# Tuning an antibody Fv against a Streptomyces IPT/TIG domain

The starting design was an antibody Fv set against an IPT/TIG domain-containing protein from Streptomyces, with its heavy chain on the target's loops and its light chain spanning strands and a glycine-rich loop. All structures and outcomes here were computed from models of the interface, not measured.

Target: MMTMSLQIDSIDPAQGKQGDQVTLTGTLLRAQALRWGEEEWEEGQWEGGGSKPGEAEIYFTVPEGEGTIQVVAVNGDEQSNAVEFTYV

Starting design: VH: QVQLVQSGAEVKKPGASVKVSCKGSGYTFTDSDIHWVRQAPGQRLEWIGEIFPLISYAKYNQKFKGRVTLTVDISASTAYMELSSLRSEDTAVYYCARTGYYDDGDALDIWGQGTLVTVSS VL: DVVMTQSPLSLPVTPGEPASISCRSSQSLLPNILAKYLNWYLQKPGQSPQLLIYGASNRASGVPDRFSGSGSGTDFTLKISRVEAEDVGVYYCMQMLRRPPTFGQGTKVEIK

Computed backbone of the complex, before any changes:
């Protein structure tokens, strides 16, 4: 059995505006929350499909905001690396 | 050929536990997650949870929180569902199913034959 | 939870005639994402469910071309162009994009 650390491999697109659709890809199956800048969303506040072998995907709609923010996946005290999203 | 074969029917009293097995063959067991779904008589299909064998991690329908435990034995290519504190409304056919991955989507493409669990006093 | 609502719940059909089953989700899921996780199953009498359609519109292996799926947004449709006796059973739509995955109530198709 392998326990894999939370990791975000990509955010696509990495820039956009409110209402755009974004996909996070990575080792994300154990994510319990997403931190989007200063906000934190619980698992029920995003959509995730069944994972392809070797990847997990999280889908969501960009909320209102501005500037460049950090995105981090969280499970209790465990955090992924951060990736950036830029509002345009 | 890819198949999932489940353990046989069970009769239990209220308050007991049941453990259903689901053995996969014809594919690499860690390539797909295993879902558990039940169907009470005359009712729609109801999702219980899923387990990702590669990382031994399970997610559960909140309805069953605290009563269901999903496990795997990778060396035996077998998934298990244990449901505790059984009630009469838990009488149902319990299915395991695996996820098939496609470029155009994911689906439960292979199902076990089902295991009838009857809970009666 | 996302509620999947099928219509009709009972569908008696004359052999050789078309059948159409609708499935609607209670939430507006991302339109181009939900289709990838919207599936149709047939449960023939006494059998486990079998996959018919994946990704809203793709036939599973071995499924006859008289079955077709379509839809987007919250509204999806399964069509059988000419119903045959072997098509009797209960048809379910299922979404597996948002947890918990949920099934429709089922549509019982039978020969009248």
């Amino acid at each position: 059995m392998m326990t894999m650390s939370l990791q975000i491999d990509s955010i696509d697109p990495a820039q956009g505006k409110q209402g755009d659709q974004v996909t996070l890809t990575g080792t994300l199956l154990r994510a319990q929350a997403l931190r989007w800048g200063e906000e934190e969303w619980e698992e029920g506040q995003w959509e995730g499909g069944g994972s392809k072998p070797g990847e997990a995907e999280i889908y969501f709609t960009v909320p209102e905001g501005e500037g460049t923010i950090q995105v981090v996946a969280v499970n209790g005290d465990e955090q992924s690396n951060a990736v950036e999203f830029t509002y345009v | 050929q890819v198949q999932l074969v489940q353990s046989g029917a069970e009769v239990k009293k209220p308050g007991a536990s049941v453990k259903v097995s689901c053995k996969g063959s014809g594919y690499t067991f860690t390539d797909s997650d295993i879902h558990w779904v039940r169907q009470a008589p005359g009712q729609r299909l109801e999702w219980i949870g899923e387990i990702f064998p590669l990382i031994s991690y399970a997610k559960y329908n909140q309805k069953f929180k605290g009563r269901v435990t999903l496990t795997v034995d990778i060396s035996a290519s077998t998934a298990y569902m244990e449901l505790s504190s059984l009630r009469s409304e838990d009488t149902a056919v319990y299915y395991c199913a695996r996820t098939g991955y496609y470029d155009d989507g994911d689906a439960l493409d292979i199902w076990g034959q089902g295991t009838l669990v009857t809970v009666s006093s | 939870d996302v509620v999947m609502t099928q219509s009709p719940l009972s569908l008696p059909v004359t052999p050789g005639e078309p059948a159409s089953i609708s499935c609607r989700s209670s939430q507006s899921l991302l339109p181009n994402i939900l289709a990838k996780y919207l599936n149709w199953y047939l449960q023939k009498p006494g059998q486990s469910p079998q996959l018919l359609i994946y990704g809203a519109s793709n036939r599973a292996s071995g499924v006859p071309d008289r079955f077709s799926g379509s839809g987007s947004g919250t509204d999806f449709t399964l069509k059988i162009s000419r119903v045959e006796a072997e098509d009797v059973g209960v048809y379910y739509c299922m979404q597996m994009l948002r947890r918990p995955p949920t099934f429709g109530q089922g549509t019982k198709v039978e020969i009248k």

Numbering is sequential along each chain. Heavy-chain Phe52, Ile55 and Tyr57 of CDR-H2 gathered around target Leu29, while Tyr101 of CDR-H3 lay along target Ser51 to Pro53. Light-chain Leu30, Ile33, Tyr37 and Leu97 surrounded target Tyr59, and light-chain Arg98 formed a salt bridge with target Glu47. This design was the first template, meaning the running best on which substitutions were made.

## 1. Light-chain L97I

The predicted change in binding for L97I was negligible. Like leucine, isoleucine at this CDR-L3 position rested against target Glu47 and Tyr59. It also kept the hydrogen bond to target Gly48, which uses only backbone atoms. The template was unchanged.

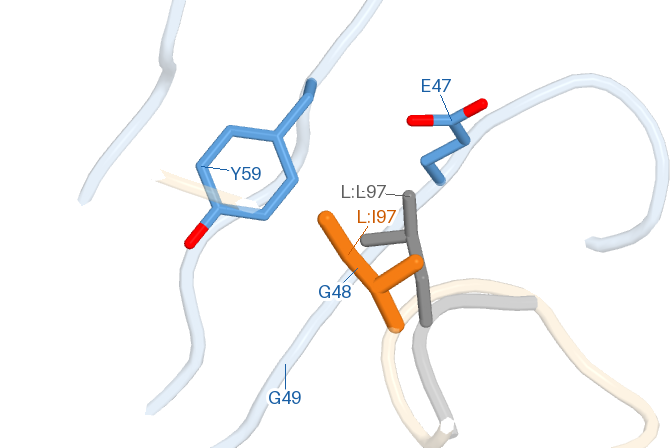
Light-chain L97I, with the old side chain in gray, the new one in orange, and target Glu47, Gly48, Gly49 and Tyr59 in blue. Here and below, any dashes link polar atoms that lie close in one sampled model; only those that persist from model to model count as bonds in the text.

## 2. Heavy-chain D31Y and D106E, light-chain L30D

With D31Y, D106E and L30D, predicted binding suffered, and the template stood. Both heavy-chain aspartates had only grazed the target, whereas light-chain Leu30 had sat against target Gln21 and Tyr59. Burying a carboxylate there was a plausible cost, but the design could not be placed reliably and no substitution could be singled out.

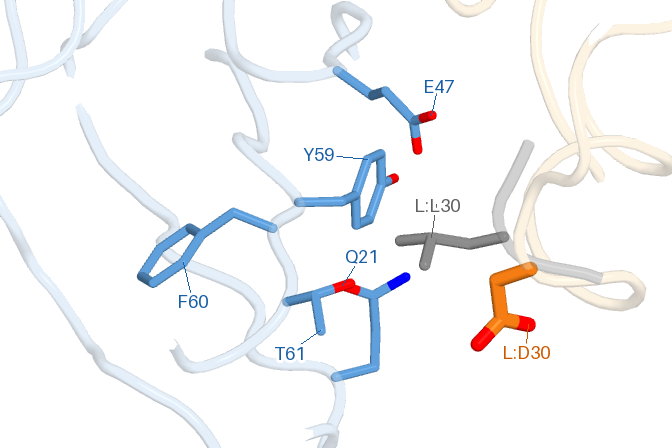
Light-chain L30D with target Gln21, Glu47, Tyr59, Phe60 and Thr61.

## 3. Light-chain I33D

I33D made the Fv a weaker predicted binder and was dropped. Ile33, in CDR-L1, had covered target Gln21 and Tyr59, and with aspartate no dependable pose emerged. This lone substitution suggested that the patch needed nonpolar cover, which a short, strongly hydrated side chain cannot give.

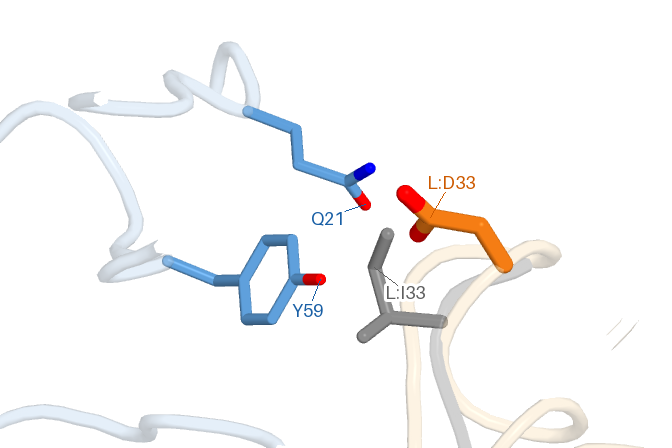
Light-chain I33D, laid onto the template's pose, with target Gln21 and Tyr59.

## 4. Heavy-chain I55L

The effect of I55L on modelled binding was neutral. Leucine kept the hydrophobic contacts with target Met4 and Leu29. Elsewhere, heavy-chain Tyr57 left target Leu29, and heavy-chain Tyr101 exchanged its hydrogen bond to target Ser51 for contact with Gly50. The template kept isoleucine.

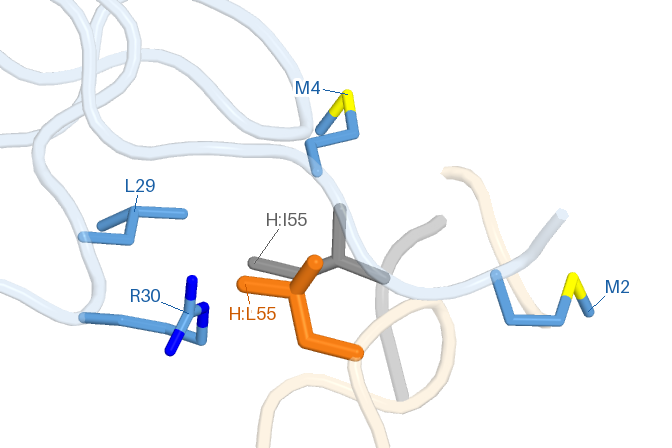
Heavy-chain I55L with target Met2, Met4, Leu29 and Arg30.

## 5. Heavy-chain I55F, light-chain L97M

The I55F and L97M design roughly matched the template in predicted affinity and was not adopted. Phenylalanine held target Met4 and Leu29 and also reached Gly54, while methionine lost target Tyr59 but kept Glu47 and the backbone bond to Gly48. Light-chain Arg99 gained a salt bridge to target Glu43. Both substituted positions appeared to tolerate several hydrophobic shapes.

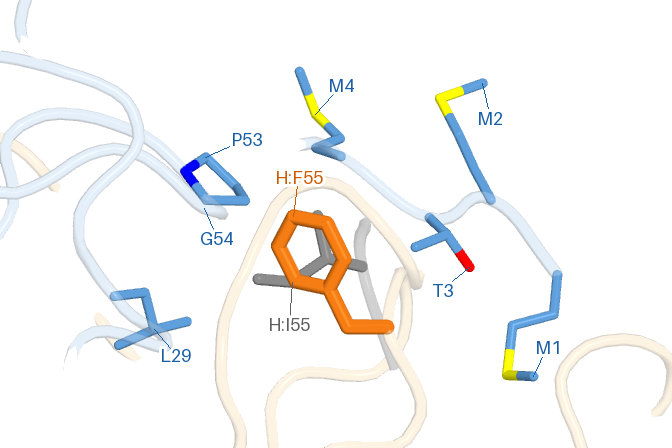
Heavy-chain I55F with target Met1 to Met4, Leu29, Pro53 and Gly54.

## 6. Heavy-chain Y101T, light-chain N32T and I33L

For Y101T, N32T and I33L, computed binding showed no real change, so the template stayed. Heavy-chain Thr101 gave up the tyrosine's hydrogen bond and its packing along target Ser51 to Pro53. Light-chain Thr32 gained a hydrogen bond to target Gln21, and Leu33 preserved the isoleucine's contacts. Gains and losses may have cancelled.

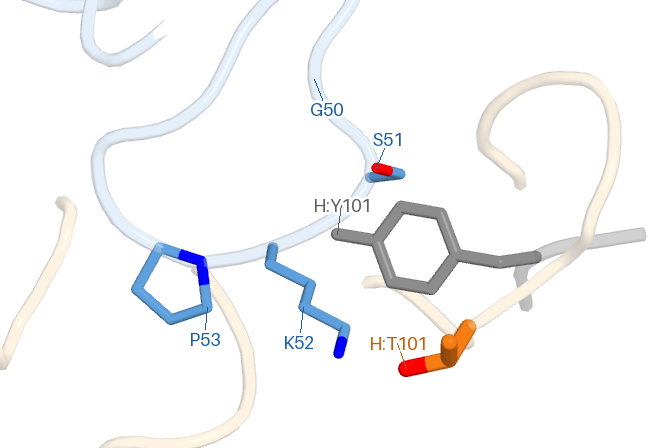
Heavy-chain Y101T with target Gly50, Ser51, Lys52 and Pro53.

## 7. Heavy-chain F52Y, light-chain N32D and M96A

As for F52Y, N32D and M96A, predicted binding was essentially unaffected. Tyrosine met target Leu29 as phenylalanine had, and the two light-chain positions made at most glancing contact before or after. None was retained.

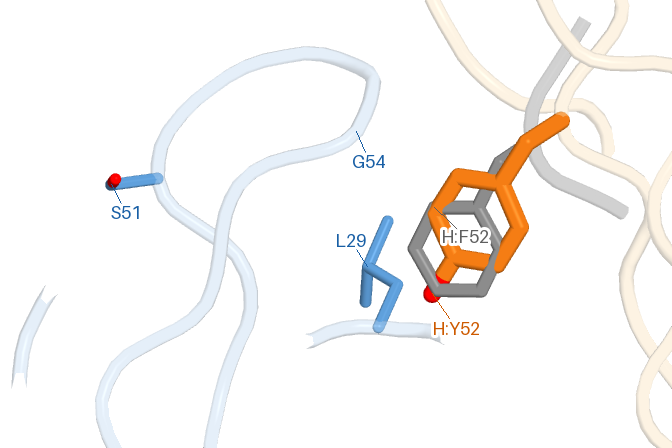
Heavy-chain F52Y with target Leu29, Ser51 and Gly54.

## 8. Light-chain N32D and M96Y

N32D with M96Y left the Fv neither stronger nor weaker in predicted binding. Aspartate only brushed target Gln21, and tyrosine, despite its bulk, skimmed target Gly48 to Gly50 much as methionine had. A new hydrogen bond from light-chain Arg99 to the target Gly48 backbone brought no evident benefit, and the template remained.

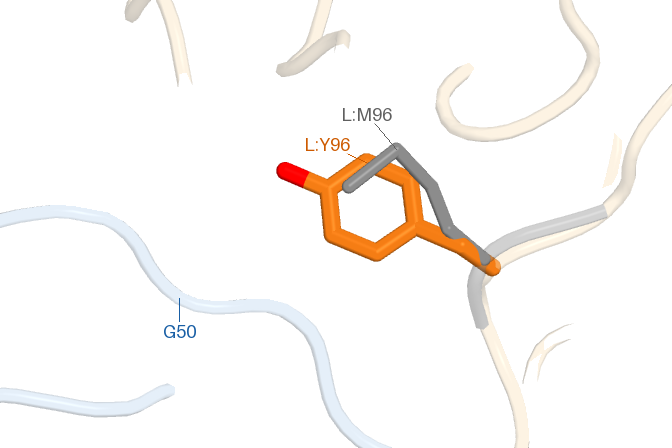
Light-chain M96Y with target Gly50.

## 9. Light-chain L29R and R98I

The effect of L29R and R98I on predicted binding was favorable. Leu29 had scarcely reached target Glu47, but arginine formed a salt bridge with it and made a backbone hydrogen bond to target Thr61. Ile98 surrendered the old salt bridge while still leaning on that glutamate. The positive partner had thus moved from CDR-L3 to CDR-L1, perhaps a better approach to the carboxylate. The pair shared the credit, and both entered the template.

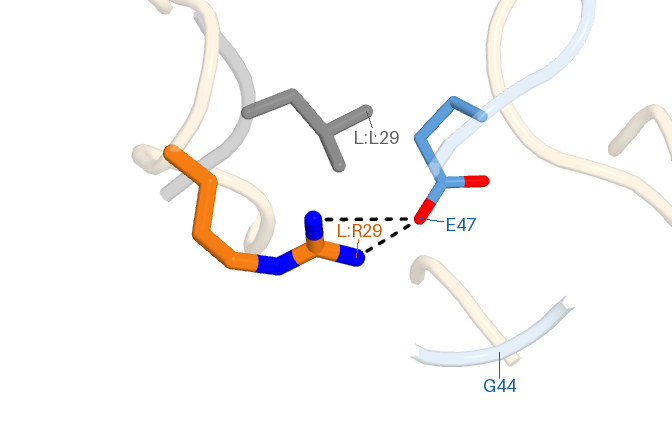
Light-chain L29R with target Gly44 and Glu47.

## 10. Light-chain I33L

The I33L design came out level with the new template in predicted affinity. Leucine covered target Gln21 and Tyr59 as isoleucine did, although light-chain Leu30 lost touch with target Phe60. Set beside I33D, this suggested that hydrophobicity mattered more than branching. Isoleucine stayed.

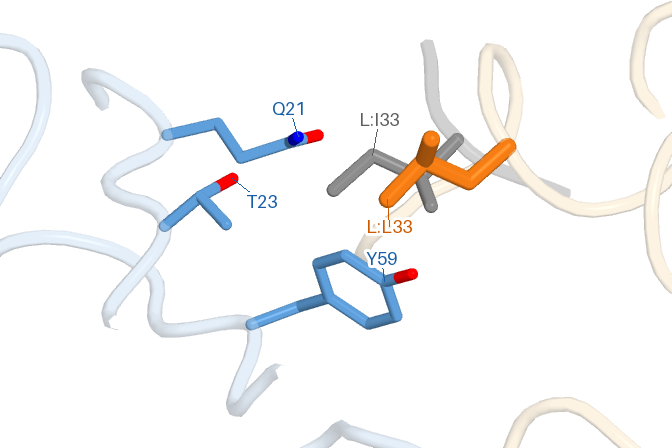
Light-chain I33L with target Gln21, Thr23 and Tyr59.

## 11. Light-chain Y37T

The computed change for Y37T was a decrease in binding. This CDR-L1 tyrosine had pressed against target Gly49 and Tyr59, hydrogen-bonding to Tyr59 and the Gly50 backbone. Threonine made no lasting contact, presumably being too short to span the gap, and was discarded.

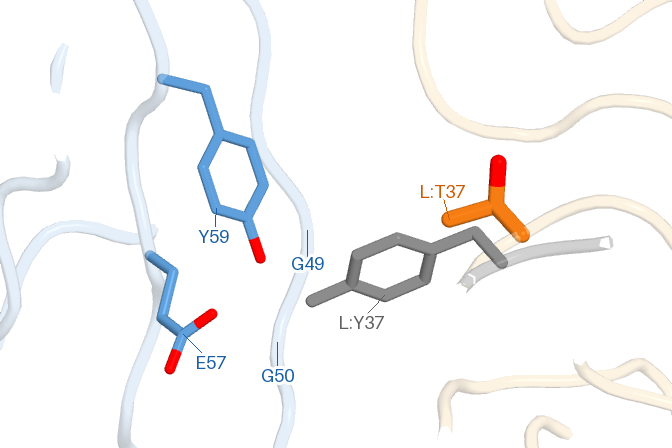
Light-chain Y37T with target Gly49, Gly50, Glu57 and Tyr59.

## 12. Light-chain M96I

With M96I, predicted binding improved, and isoleucine joined the template. Neither residue at this CDR-L3 position touched the target steadily, so direct contacts did not explain the gain. Heavy-chain Phe52 newly met target Ser51, which may reflect an indirect adjustment of the binding loops.

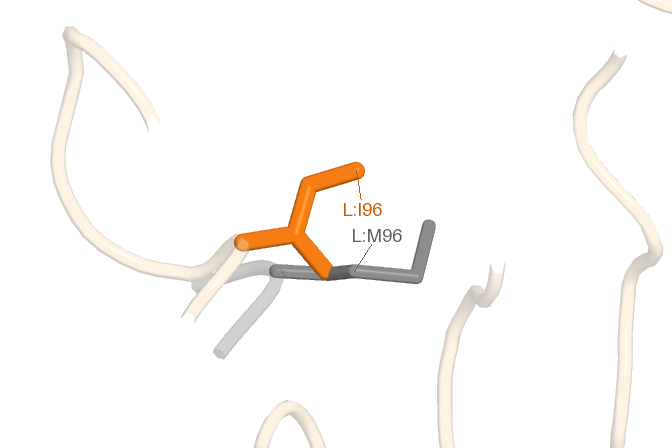
Light-chain M96I, with no target residue near enough to be drawn.

## 13. Light-chain R29L and I96A

R29L and I96A rendered the Fv a poorer binder in the model, and the template was kept. Leucine forfeited the salt bridge to target Glu47, and alanine only grazed target Gly48. Heavy-chain Phe52 also left target Ser51, and light-chain Tyr37 lost its bond to target Gly50. Losing the charge pair was a likely cost, though removing Ile96 could also have contributed.

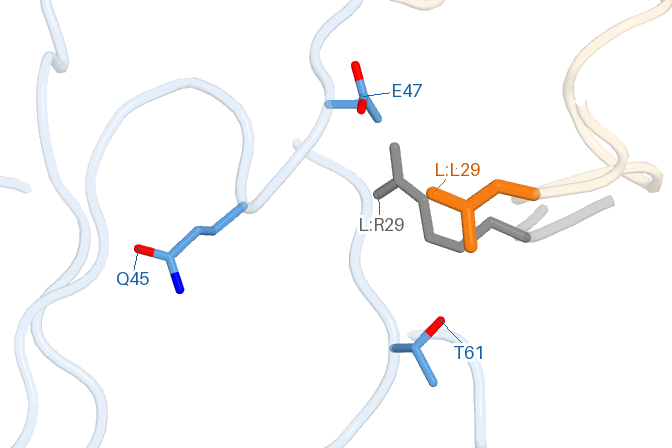
Light-chain R29L with target Gln45, Glu47 and Thr61.

## 14. Light-chain K36R, Y37F and I98Y

The combined effect of K36R, Y37F and I98Y on predicted binding was favorable, and all three were carried forward. Arg36 kept the salt bridge to target Glu57, and Tyr98 still lay against target Glu47. Phe37 lost both hydrogen bonds yet held target Gly49 and Tyr59, implying, alongside Y37T, that the ring mattered more than the hydroxyl. Heavy-chain Tyr101 and Asp106 gained contacts along target Gly50 to Pro53, but no single substitution could be credited.

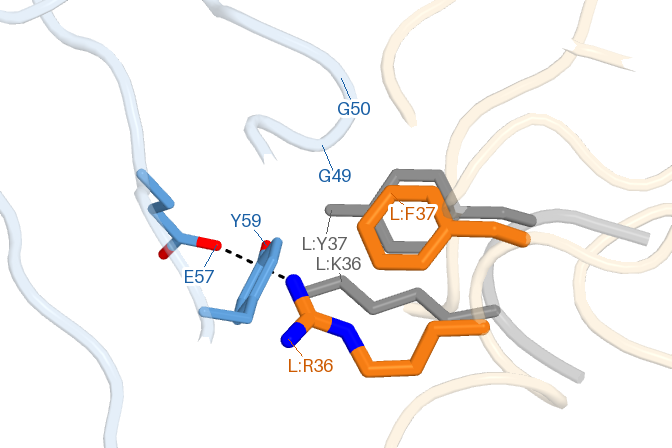
Light-chain Y37F and K36R with target Gly49, Gly50, Glu57 and Tyr59.

## 15. Heavy-chain F52Y and Y57E, light-chain Y98K

The F52Y, Y57E and Y98K design showed a large loss of predicted affinity and was set aside. Heavy-chain Tyr57 had covered target Leu29 and Arg30, whereas glutamate hardly reached Arg30 despite its complementary charge. Heavy-chain Tyr52 kept its contact and light-chain Lys98 gained a salt bridge to target Glu47, but CDR-L1 lost contacts with target Gln21 and Gly44. Removing the Tyr57 ring was the likeliest cause, although it was not tested alone.

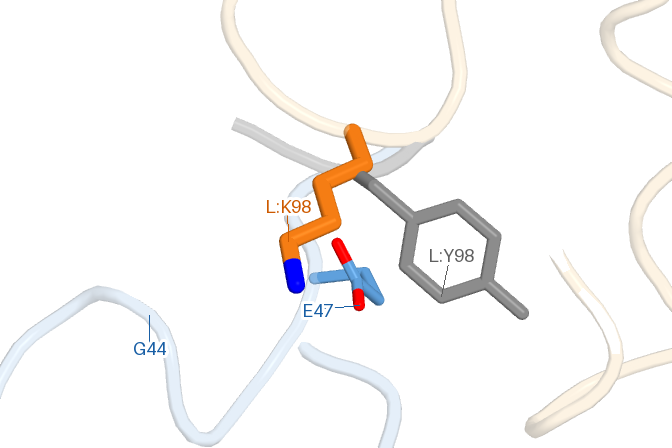
Light-chain Y98K with target Gly44 and Glu47.

## What the target wants from a binder

Design 14 was the best overall, carrying light-chain L29R, K36R, Y37F, M96I and R98Y. Its predicted binding was far better than the starting design's, with moderate confidence in the modelled interface.

Final design: VH: QVQLVQSGAEVKKPGASVKVSCKGSGYTFTDSDIHWVRQAPGQRLEWIGEIFPLISYAKYNQKFKGRVTLTVDISASTAYMELSSLRSEDTAVYYCARTGYYDDGDALDIWGQGTLVTVSS VL: DVVMTQSPLSLPVTPGEPASISCRSSQSRLPNILARFLNWYLQKPGQSPQLLIYGASNRASGVPDRFSGSGSGTDFTLKISRVEAEDVGVYYCMQILYRPPTFGQGTKVEIK

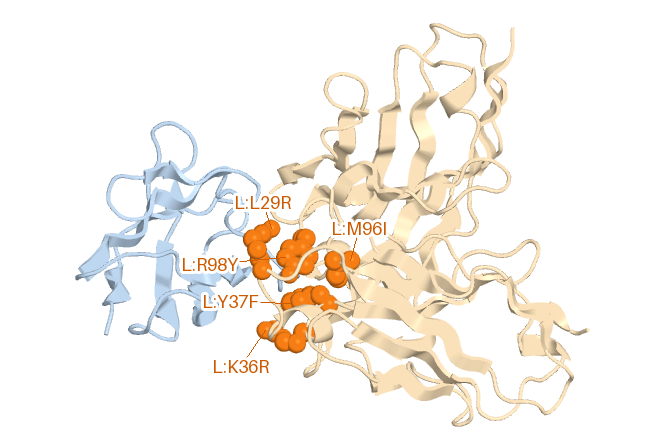
The final complex, with the target in pale blue, the Fv in pale orange and side chains that differ from the start as orange spheres.

The predictions favor nonpolar cover over target Tyr59 and Gln21, supplied by aliphatic residues at light-chain 30, 33 and 97 and an aromatic ring at 37. They favor positive partners for the nearby acids, with light-chain Arg29 and Arg99 at target Glu47 and a basic light-chain residue 36 at target Glu57. With light-chain Arg29 present, position 98 needed no charge, and isoleucine was preferred at 96, apparently for indirect reasons.

On the heavy chain, the models favor hydrophobic packing around target Leu29, with rings at 52 and 57 and some freedom of shape at 55. They argue against a short side chain at light-chain 37 and against acids in place of packing residues, most clearly at light-chain 33 and probably also at light-chain 30 and heavy-chain 57.